# Recognition of a Winged Helix-Turn-Helix Domain by an Antibody Fv

The target is a winged helix-turn-helix domain-containing protein from an Actinomycetes bacterium: MDGQSAELTPTEFKLLYTLAQQPGRVATRDELLQKIWGRRETHRDRTVDVFVGRLRDKIDRRASKHTFVQTRYGVGYKLEAVPK

Starting Fv, heavy then light chain, each numbered sequentially from its own first residue: VH: QVQLPESGPRLVKPSETLSLTCSVSGESINSRGARYTWIRQHPGKGLEWIGNIYDTGSTNYSPSLKTRLTISIDTSKNQFYLRLNSATAADTAVYYCARLQLTDKEEEDTVTVKIVWGQGTTVTVSS VL: DIVMTQSPLSLPVTPGEPASISCRSSQSSPLSLLPSLVDWYLQKPGQSPQLLIYLASNRASGVPDRFSGSGSGTYFTLKISRVEAEDVGVYYCMQHFQLQRTFGQGTKVEIK

Folding the sequences together gives this model.
């Protein structure tokens, strides 16, 4: 992986890039599941949540002053800089 | 491989609706994770973003055009559309459609971005 | 609206020489620790635009490695290490810090 996302797996990069296409807007779990994994959410599917956790470990945990991957509980996720 | 010809009237009268079609060939418009875009270029000027529509039907519109603008998708015809109401001479431009998709670079185990563009279609708004 | 200001607006070059184009945004990217949300496009004469660089520094598929991008915050640069005759055209930066995308004015690269 080249550039500023050197530590991200391909799937993690797809997740970050997808969120970055609409900064500050919540992407639903179903939308993310469709865009990245090609399927619809049919029951409580934790795939998106697991990969968001991995993305947070690599991005938000490393940041000193902000978190970037935000949760809208019951809905989905967005990119937004929030002070720690 | 994937092609995006634009079509629609080349001449639009003021106050009428500017309507364009982008036909997607080579792949289903419903392909996972695709983003579809309209961009225009006024005579002798630079590029201006009009709006996006995603495979989910979600849209983002330029604020300056939002009140007159509709972008839509018809999966059964493999097409997406631009409608711009109340056209004026200021809407005269070359209009491009585009498709963005993430692709895997299997040999590098990485991801890259690919965009395919239409050839562009000139629309003149004049009496 | 976020304004993207390119410099220079016209860039005459000799083939084999390096070239550098800058783009300044009127607002900082809110994601300064992540890849910056600036892309670079080339429109060759008589052609549709094509993507060169996405997220400030990543080359798009099929783009030669003589093209590189860098920058963060409000200042972004596209470099061509050795200009080829086929590189002529108008170069645009584009921001997507927000839902609205805006392009710079363009930099016309042409052979002297």

Structures and outcomes alike are computed here, not measured, and experiments could show different binding effects.

## 1. Heavy R32N

This variant replaces R32, in the heavy chain's first CDR loop (CDR-H1), with asparagine. It is level with the incumbent by the score, so the incumbent stays. R32 lies along target residues Q34 to G38, and its side chain hydrogen-bonds to the backbone of I36, but its positive charge also sits near that of target K14. N32 keeps no lasting contact. Losing the contacts and losing the like-charge repulsion may roughly cancel.

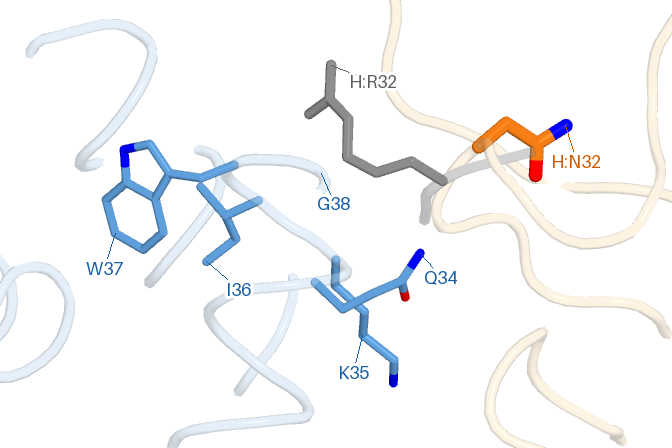
Heavy R32N, with the old side chain in gray, the new one in orange and target residues Q34, K35, I36, W37 and G38 in blue. Dashes in these pictures mark polar contacts in a single prediction; a bond that most other predictions lack is treated as absent in the text.

## 2. Heavy T56S

The substitution trims T56, in CDR-H2, to serine. It is predicted to be harmless, though no improvement, and the incumbent is retained. T56 has only slight contact with target E31, Q34 and K35, and S56 has none that lasts. With so little contact to begin with, there was probably little to lose.

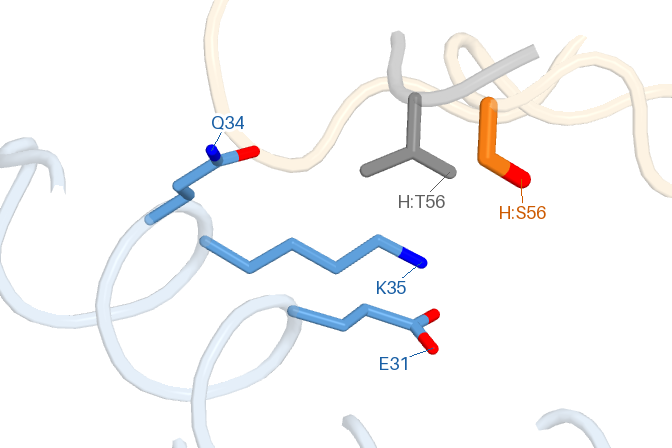
Heavy T56S beside target residues E31, Q34 and K35.

## 3. Heavy Y54H + light L99F

One substitution falls in CDR-H2, the other in CDR-L3. Together they make a poorer predicted binder, and the incumbent stands. Before the change, heavy Y54 rests on target Q22, and light L99 covers Q22 and R25. The variant's placement on the target is not modelled reliably, so its new contacts cannot be read, nor can the loss be assigned to either substitution.

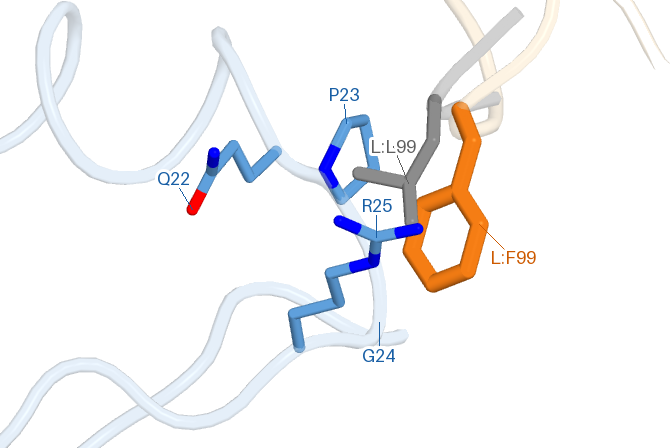
Light L99F with target residues Q22, P23, G24 and R25.

## 4. Light L34Y + light L37F

Both substitutions put aromatic rings in place of leucines in CDR-L1. The modelled interface deteriorates badly, and the variant is dropped. In the incumbent, L34 sits against target I59 and F68, while L37 meets P23. The model gives no trustworthy position for the variant. The larger rings may be too bulky for a surface that the leucines already suit, but the pair does not show which one matters more.

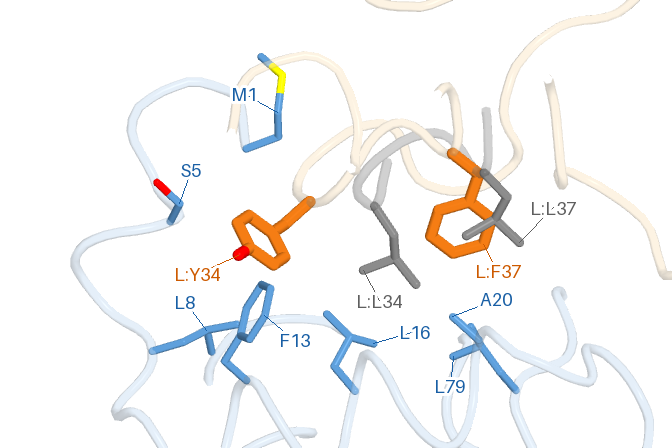
Light L34Y and L37F near target residues M1, S5, L8, F13, L16, A20 and L79.

## 5. Light P30L + light L33W

Here the same loop, CDR-L1, receives leucine for P30 and tryptophan for L33. The variant is far inferior by the score, leaving the incumbent in place. P30 only grazes target F68 and A81, whereas L33 is well seated on A63 and F68. Tryptophan's size is a plausible problem at position 33, but the docked arrangement is too uncertain to confirm it, and P30L may share the blame.

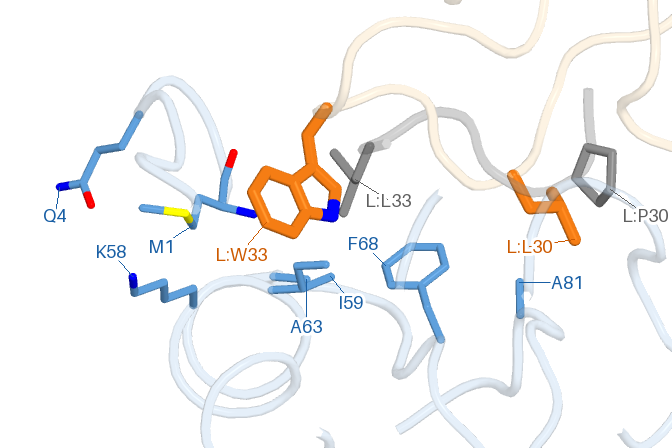
Light L33W and P30L with target residues M1, Q4, K58, I59, A63, F68 and A81.

## 6. Light P35E + light F97G

P35, in CDR-L1, becomes glutamate, and F97, in CDR-L3, becomes glycine. The pair is predicted to bind more weakly and is not carried forward. Both original contacts are slight: P35 with target L16, and F97 with target P23. Each substitution removes apolar surface from beside an apolar target residue, which may explain the decline, but no dependable model of the variant exists to test the idea.

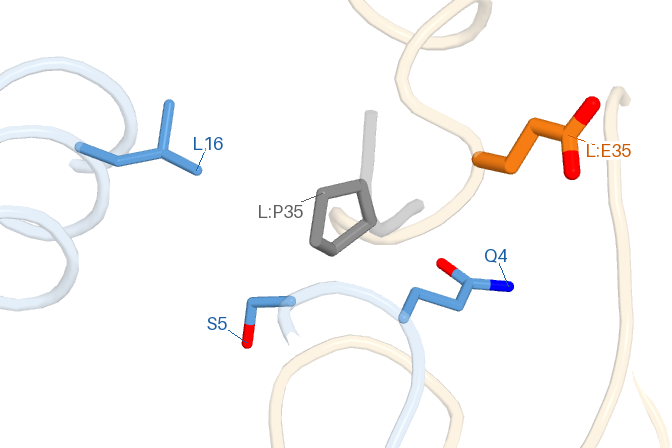
Light P35E, laid onto the earlier design's pose, with target residues Q4, S5 and L16.

## 7. Heavy Y54F + light N58L

This variant swaps tyrosine for phenylalanine in CDR-H2 and asparagine for leucine in CDR-L2. It is a better predicted binder and becomes the incumbent. Heavy Y54 contacts only target Q22; F54 spreads over Q21, Q22 and K35. Light N58 has no lasting contact, while L58 lies against F13. Heavy T56 also gains contact with K35. An apolar side chain facing F13 is a likely benefit, but the two substitutions were not separated.

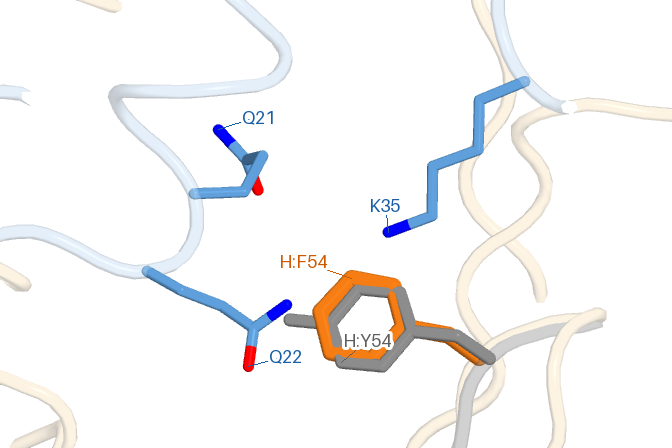
Heavy Y54F with target residues Q21, Q22 and K35.

## 8. Heavy D104E + heavy V111Y

Two CDR-H3 residues change: one acid for another, and valine for tyrosine. The result is inferior by the score, and the incumbent holds. D104 forms a salt bridge with target K14, which E104 does not reproduce. V111 covers P10, F13 and K14; Y111 loses F13. Heavy R32 also leaves W37, and heavy T56 leaves K35. Negative charge alone is apparently not enough at 104, where side-chain length may matter too.

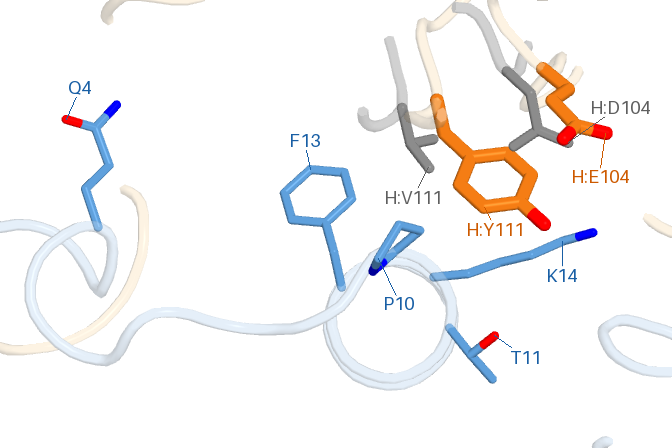
Heavy V111Y and D104E with target residues Q4, P10, T11, F13 and K14.

## 9. Heavy R35Y + light H96G

CDR-H1 gains a tyrosine at 35, and CDR-L3 a glycine at 96. The modelled interface improves, and this variant is the new incumbent. R35 has a single hydrogen bond to target Q21; Y35 bonds to T18 and also rests on Q21. Light H96 and G96 both make only slight contacts. Elsewhere, the backbone of heavy G33 bonds to that of K35, heavy N60 bonds to R25, and light R101 to Q21. Three contacts disappear: heavy T56 with K35, heavy L100 with Y17, and light L34 with F68. Tyrosine's mix of ring and polar group may suit this spot, though H96G could contribute.

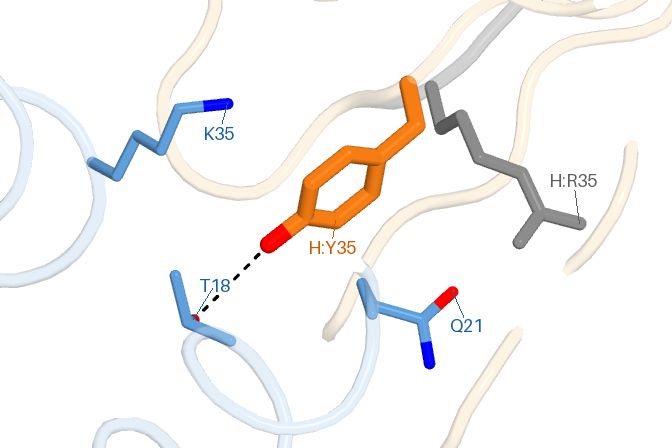
Heavy R35Y with target residues T18, Q21 and K35.

## 10. Heavy R32K

Lysine replaces arginine at position 32 of CDR-H1. The score barely moves, so the incumbent remains. R32 lies on target K35 and W37, and its side chain bonds to the backbone of W37. K32 gives up that bond but still covers K35 and W37, and adds G38. The backbone of heavy A34 also gains a bond to K35. Similar length and the same charge probably make this a near-equivalent exchange.

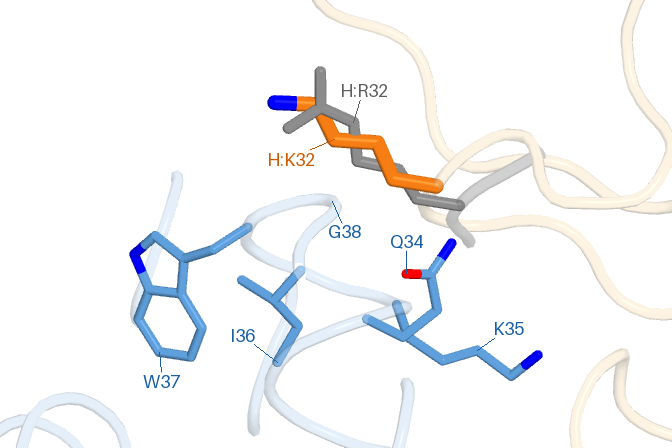
Heavy R32K with target residues Q34, K35, I36, W37 and G38.

## 11. Heavy R32Y + light F97K

CDR-H1 takes a tyrosine and CDR-L3 a lysine. This variant is predicted to bind much more weakly and is set aside. Y32 still covers target Q34, K35 and G38, but the contacts with W37 are gone. K97 grazes P23 just as F97 did. Light P30 gains A81 and light L34 gains F68, while light R101 loses its bond to the Q21 side chain. These modest shifts do not account for so large a drop.

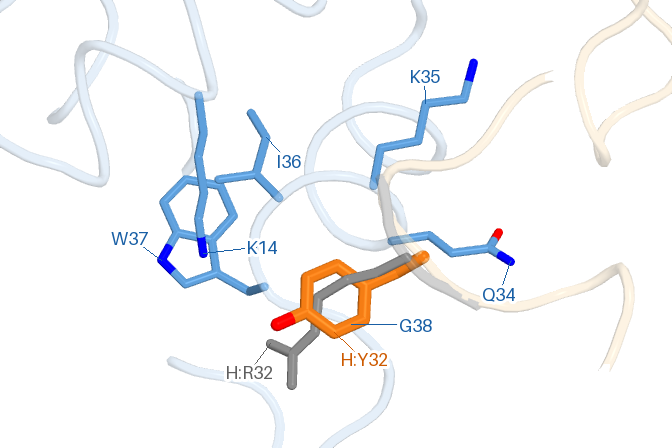
Heavy R32Y with target residues K14, Q34, K35, I36, W37 and G38.

## 12. Heavy N60E + light L34Y

N60, in CDR-H2, becomes glutamate, and L34, in CDR-L1, becomes tyrosine. The combination is predicted to be harmful, and the incumbent is unchanged. E60 does well locally, with a salt bridge to target R25 and a hydrogen bond to Q22. Light Y34 keeps L16 and I59 but loses L79; light L58 leaves F13, and light R101 loses its bond to the Q21 side chain. The added charge pairing seemingly does not repay the losses elsewhere.

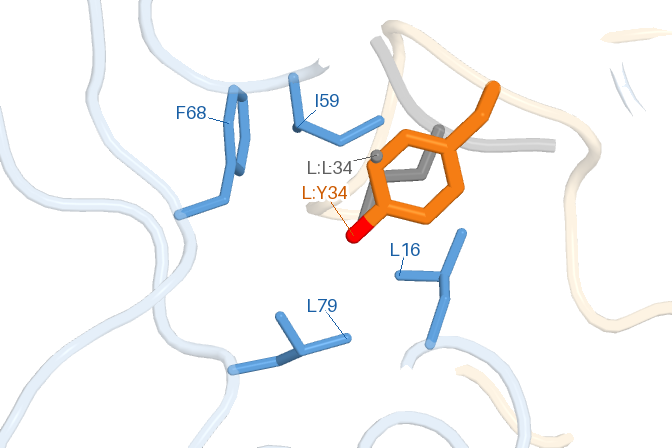
Light L34Y with target residues L16, I59, F68 and L79.

## 13. Heavy A34L

A single substitution enlarges A34, in CDR-H1, to leucine. It is superior by the score and becomes the incumbent. A34 makes no lasting side-chain contact, whereas L34 lies on target Y17 and T18. Neighboring heavy R32 loses its contacts with K35 and W37, yet the prediction still improves. The extra apolar surface against Y17 is the likely gain, and here no second substitution clouds the credit.

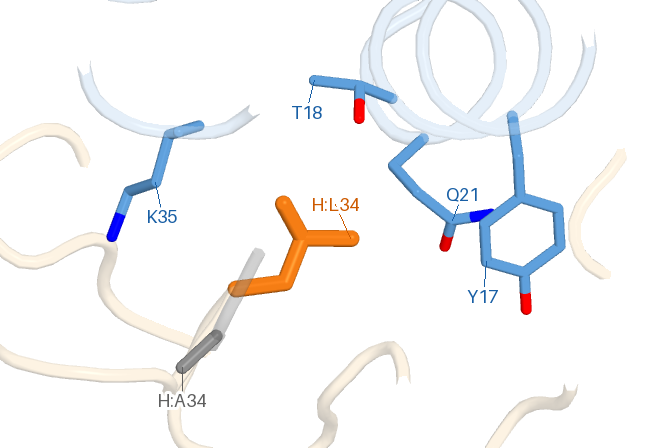
Heavy A34L with target residues Y17, T18, Q21 and K35.

## 14. Heavy G33Y + heavy V113F

Two aromatic residues enter, one in CDR-H1 and one in CDR-H3. The modelled interface deteriorates sharply, and the incumbent stays. The backbone of G33 bonds to target K35; Y33 loses that bond and merely grazes K35. F113 remains against Y17, as V113 was. Heavy S58 also loses its bond to Q22. A bulky side chain in place of glycine may disturb the loop, but V113F cannot be cleared.

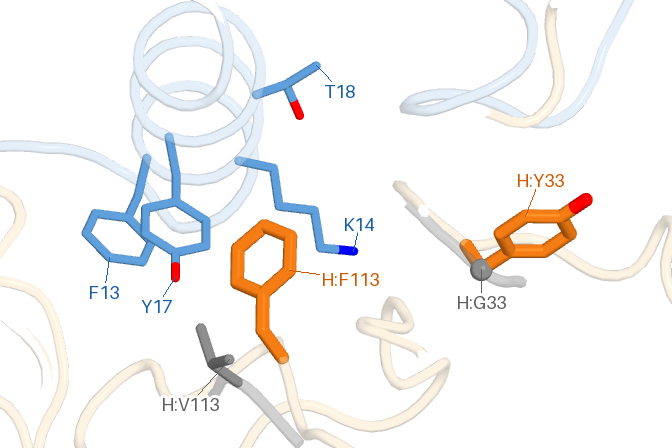
Heavy V113F and G33Y with target residues F13, K14, Y17 and T18.

## 15. Heavy D109N + light L33P

In CDR-H3, aspartate becomes asparagine; in CDR-L1, leucine becomes proline. The variant is a better predicted binder and replaces the incumbent. D109 only skims target P10, while N109 settles against it. Light P33 keeps F68 but gives up A63, and neighboring light L34 gains M1. Removing a charge beside an apolar proline may help, though the two substitutions are not told apart.

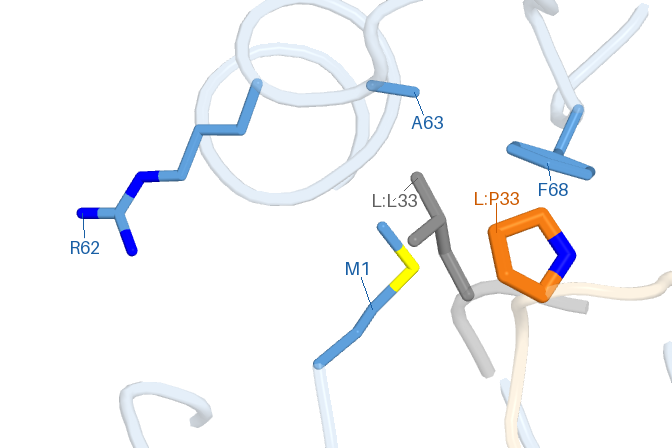
Light L33P with target residues M1, R62, A63 and F68.

## 16. Heavy V113F + light L55Q

This variant enlarges V113 in CDR-H3 and makes L55 in CDR-L2 polar. It is far inferior by the score, and the incumbent is kept. Both original residues lie on target Y17, and L55 also covers F13. A polar glutamine is a doubtful match for those two aromatic residues, but the variant's position is not predicted reliably, and either substitution could be at fault.

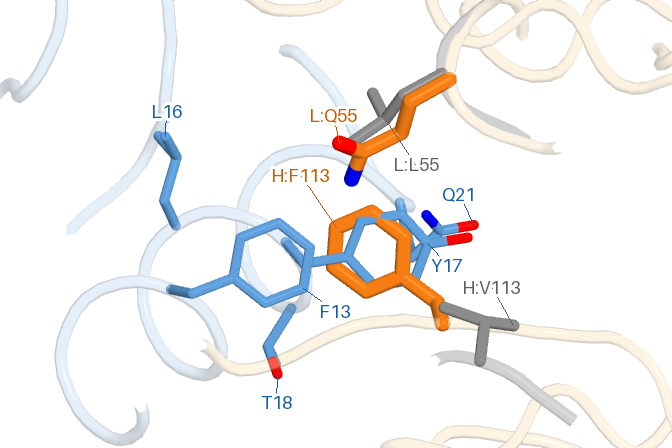
Light L55Q and heavy V113F, laid onto the earlier design's pose, with target residues F13, L16, Y17, T18 and Q21.

## 17. Heavy F54N + light S57K

CDR-H2 exchanges phenylalanine for asparagine, and CDR-L2 exchanges serine for lysine. The predicted effect is neutral, so the incumbent continues. F54 covers target Q21 and Q22; N54 instead bonds to E31. Light K57 reaches D2, where S57 had no contact. Heavy Y35 moves its bond from Q21 to Q22, the backbone of heavy N30 gains a bond to Q34, that of heavy G33 loses K35, and heavy T56 leaves E31. Gains and losses appear to balance.

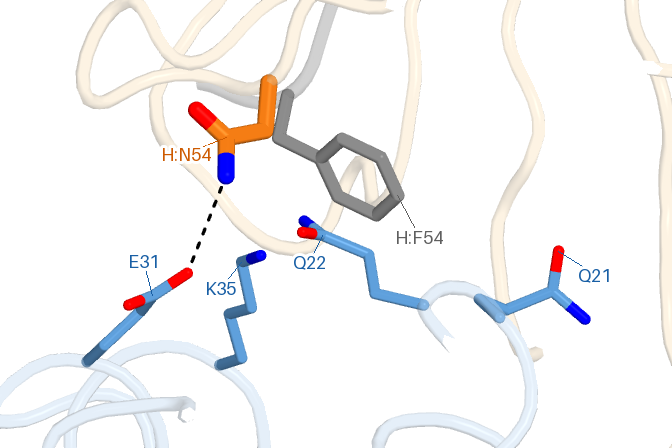
Heavy F54N with target residues Q21, Q22, E31 and K35.

## 18. Light S57N + light R101T

S57, in CDR-L2, becomes asparagine, and R101, in CDR-L3, becomes threonine. Together they are predicted to weaken binding, and the incumbent stays. Residue 57 has no lasting contact either way. R101 bonds to both the backbone and the side chain of target Q21; T101 makes neither bond, probably because it is too short. Heavy S58 also loses Q22, and light Y54 loses Y17.

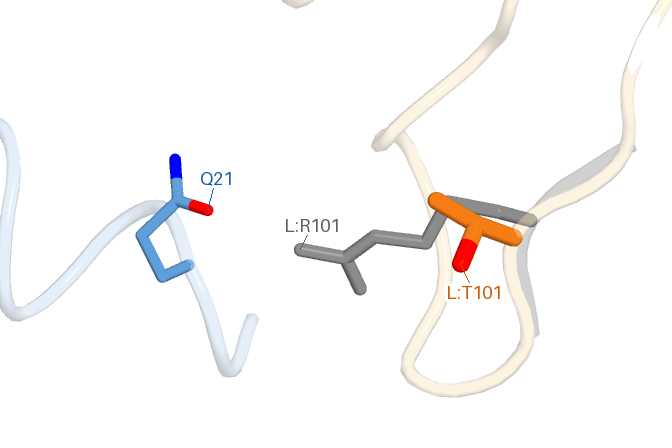
Light R101T with target residue Q21.

## The final design

The best design is the variant from the fifteenth trial. It carries heavy A34L, R35Y, Y54F and D109N with light L33P, N58L and H96G, and is predicted to bind far more tightly than the start: VH: QVQLPESGPRLVKPSETLSLTCSVSGESINSRGLYYTWIRQHPGKGLEWIGNIFDTGSTNYSPSLKTRLTISIDTSKNQFYLRLNSATAADTAVYYCARLQLTDKEEENTVTVKIVWGQGTTVTVSS VL: DIVMTQSPLSLPVTPGEPASISCRSSQSSPLSPLPSLVDWYLQKPGQSPQLLIYLASLRASGVPDRFSGSGSGTYFTLKISRVEAEDVGVYYCMQGFQLQRTFGQGTKVEIK

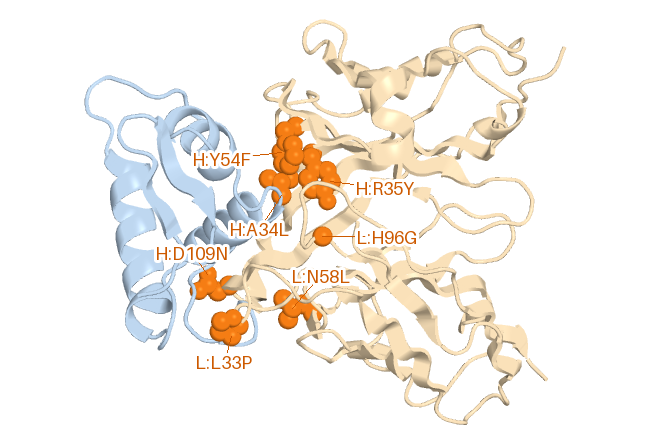
The whole final complex, target pale blue and binder pale orange, with side chains that differ from the start as orange spheres.

## What this target wants from a binder

The predictions favor apolar side chains over the target's helical F13 and Y17. Heavy L34 has the clearest support, having been tested alone. Heavy V111 and V113 and light L55 and L58 serve the same surface. V113F appears in two much weaker variants, so enlarging that valine looks risky, though it was never tried alone.

Around this patch, polar partners matter. Heavy D104 pairs with K14, and its swap to glutamate, made alongside V111Y, scores worse. Heavy Y35 and light R101 engage Q21; a long side chain able to hydrogen-bond seems preferable at 101. Heavy G33 is best left small, pending a test of G33Y by itself.

In CDR-L1, light L34 is best kept as leucine: tyrosine there fails in two different pairs. Position 33 accepts proline in an improved variant, while tryptophan accompanies a steep loss.

Some positions are forgiving. Heavy R32 can become asparagine or lysine at no predicted cost, though tyrosine, paired with light F97K, fares badly. Heavy T56 tolerates serine. Heavy 54 does well as phenylalanine and holds level as asparagine, each within a pair, so a ring is not strictly required.

Above all, the predictions advise against adding bulk where a small or leucine side chain already fits, and against judging a substitution by one new contact: heavy N60E gains a salt bridge in a variant that still scores worse.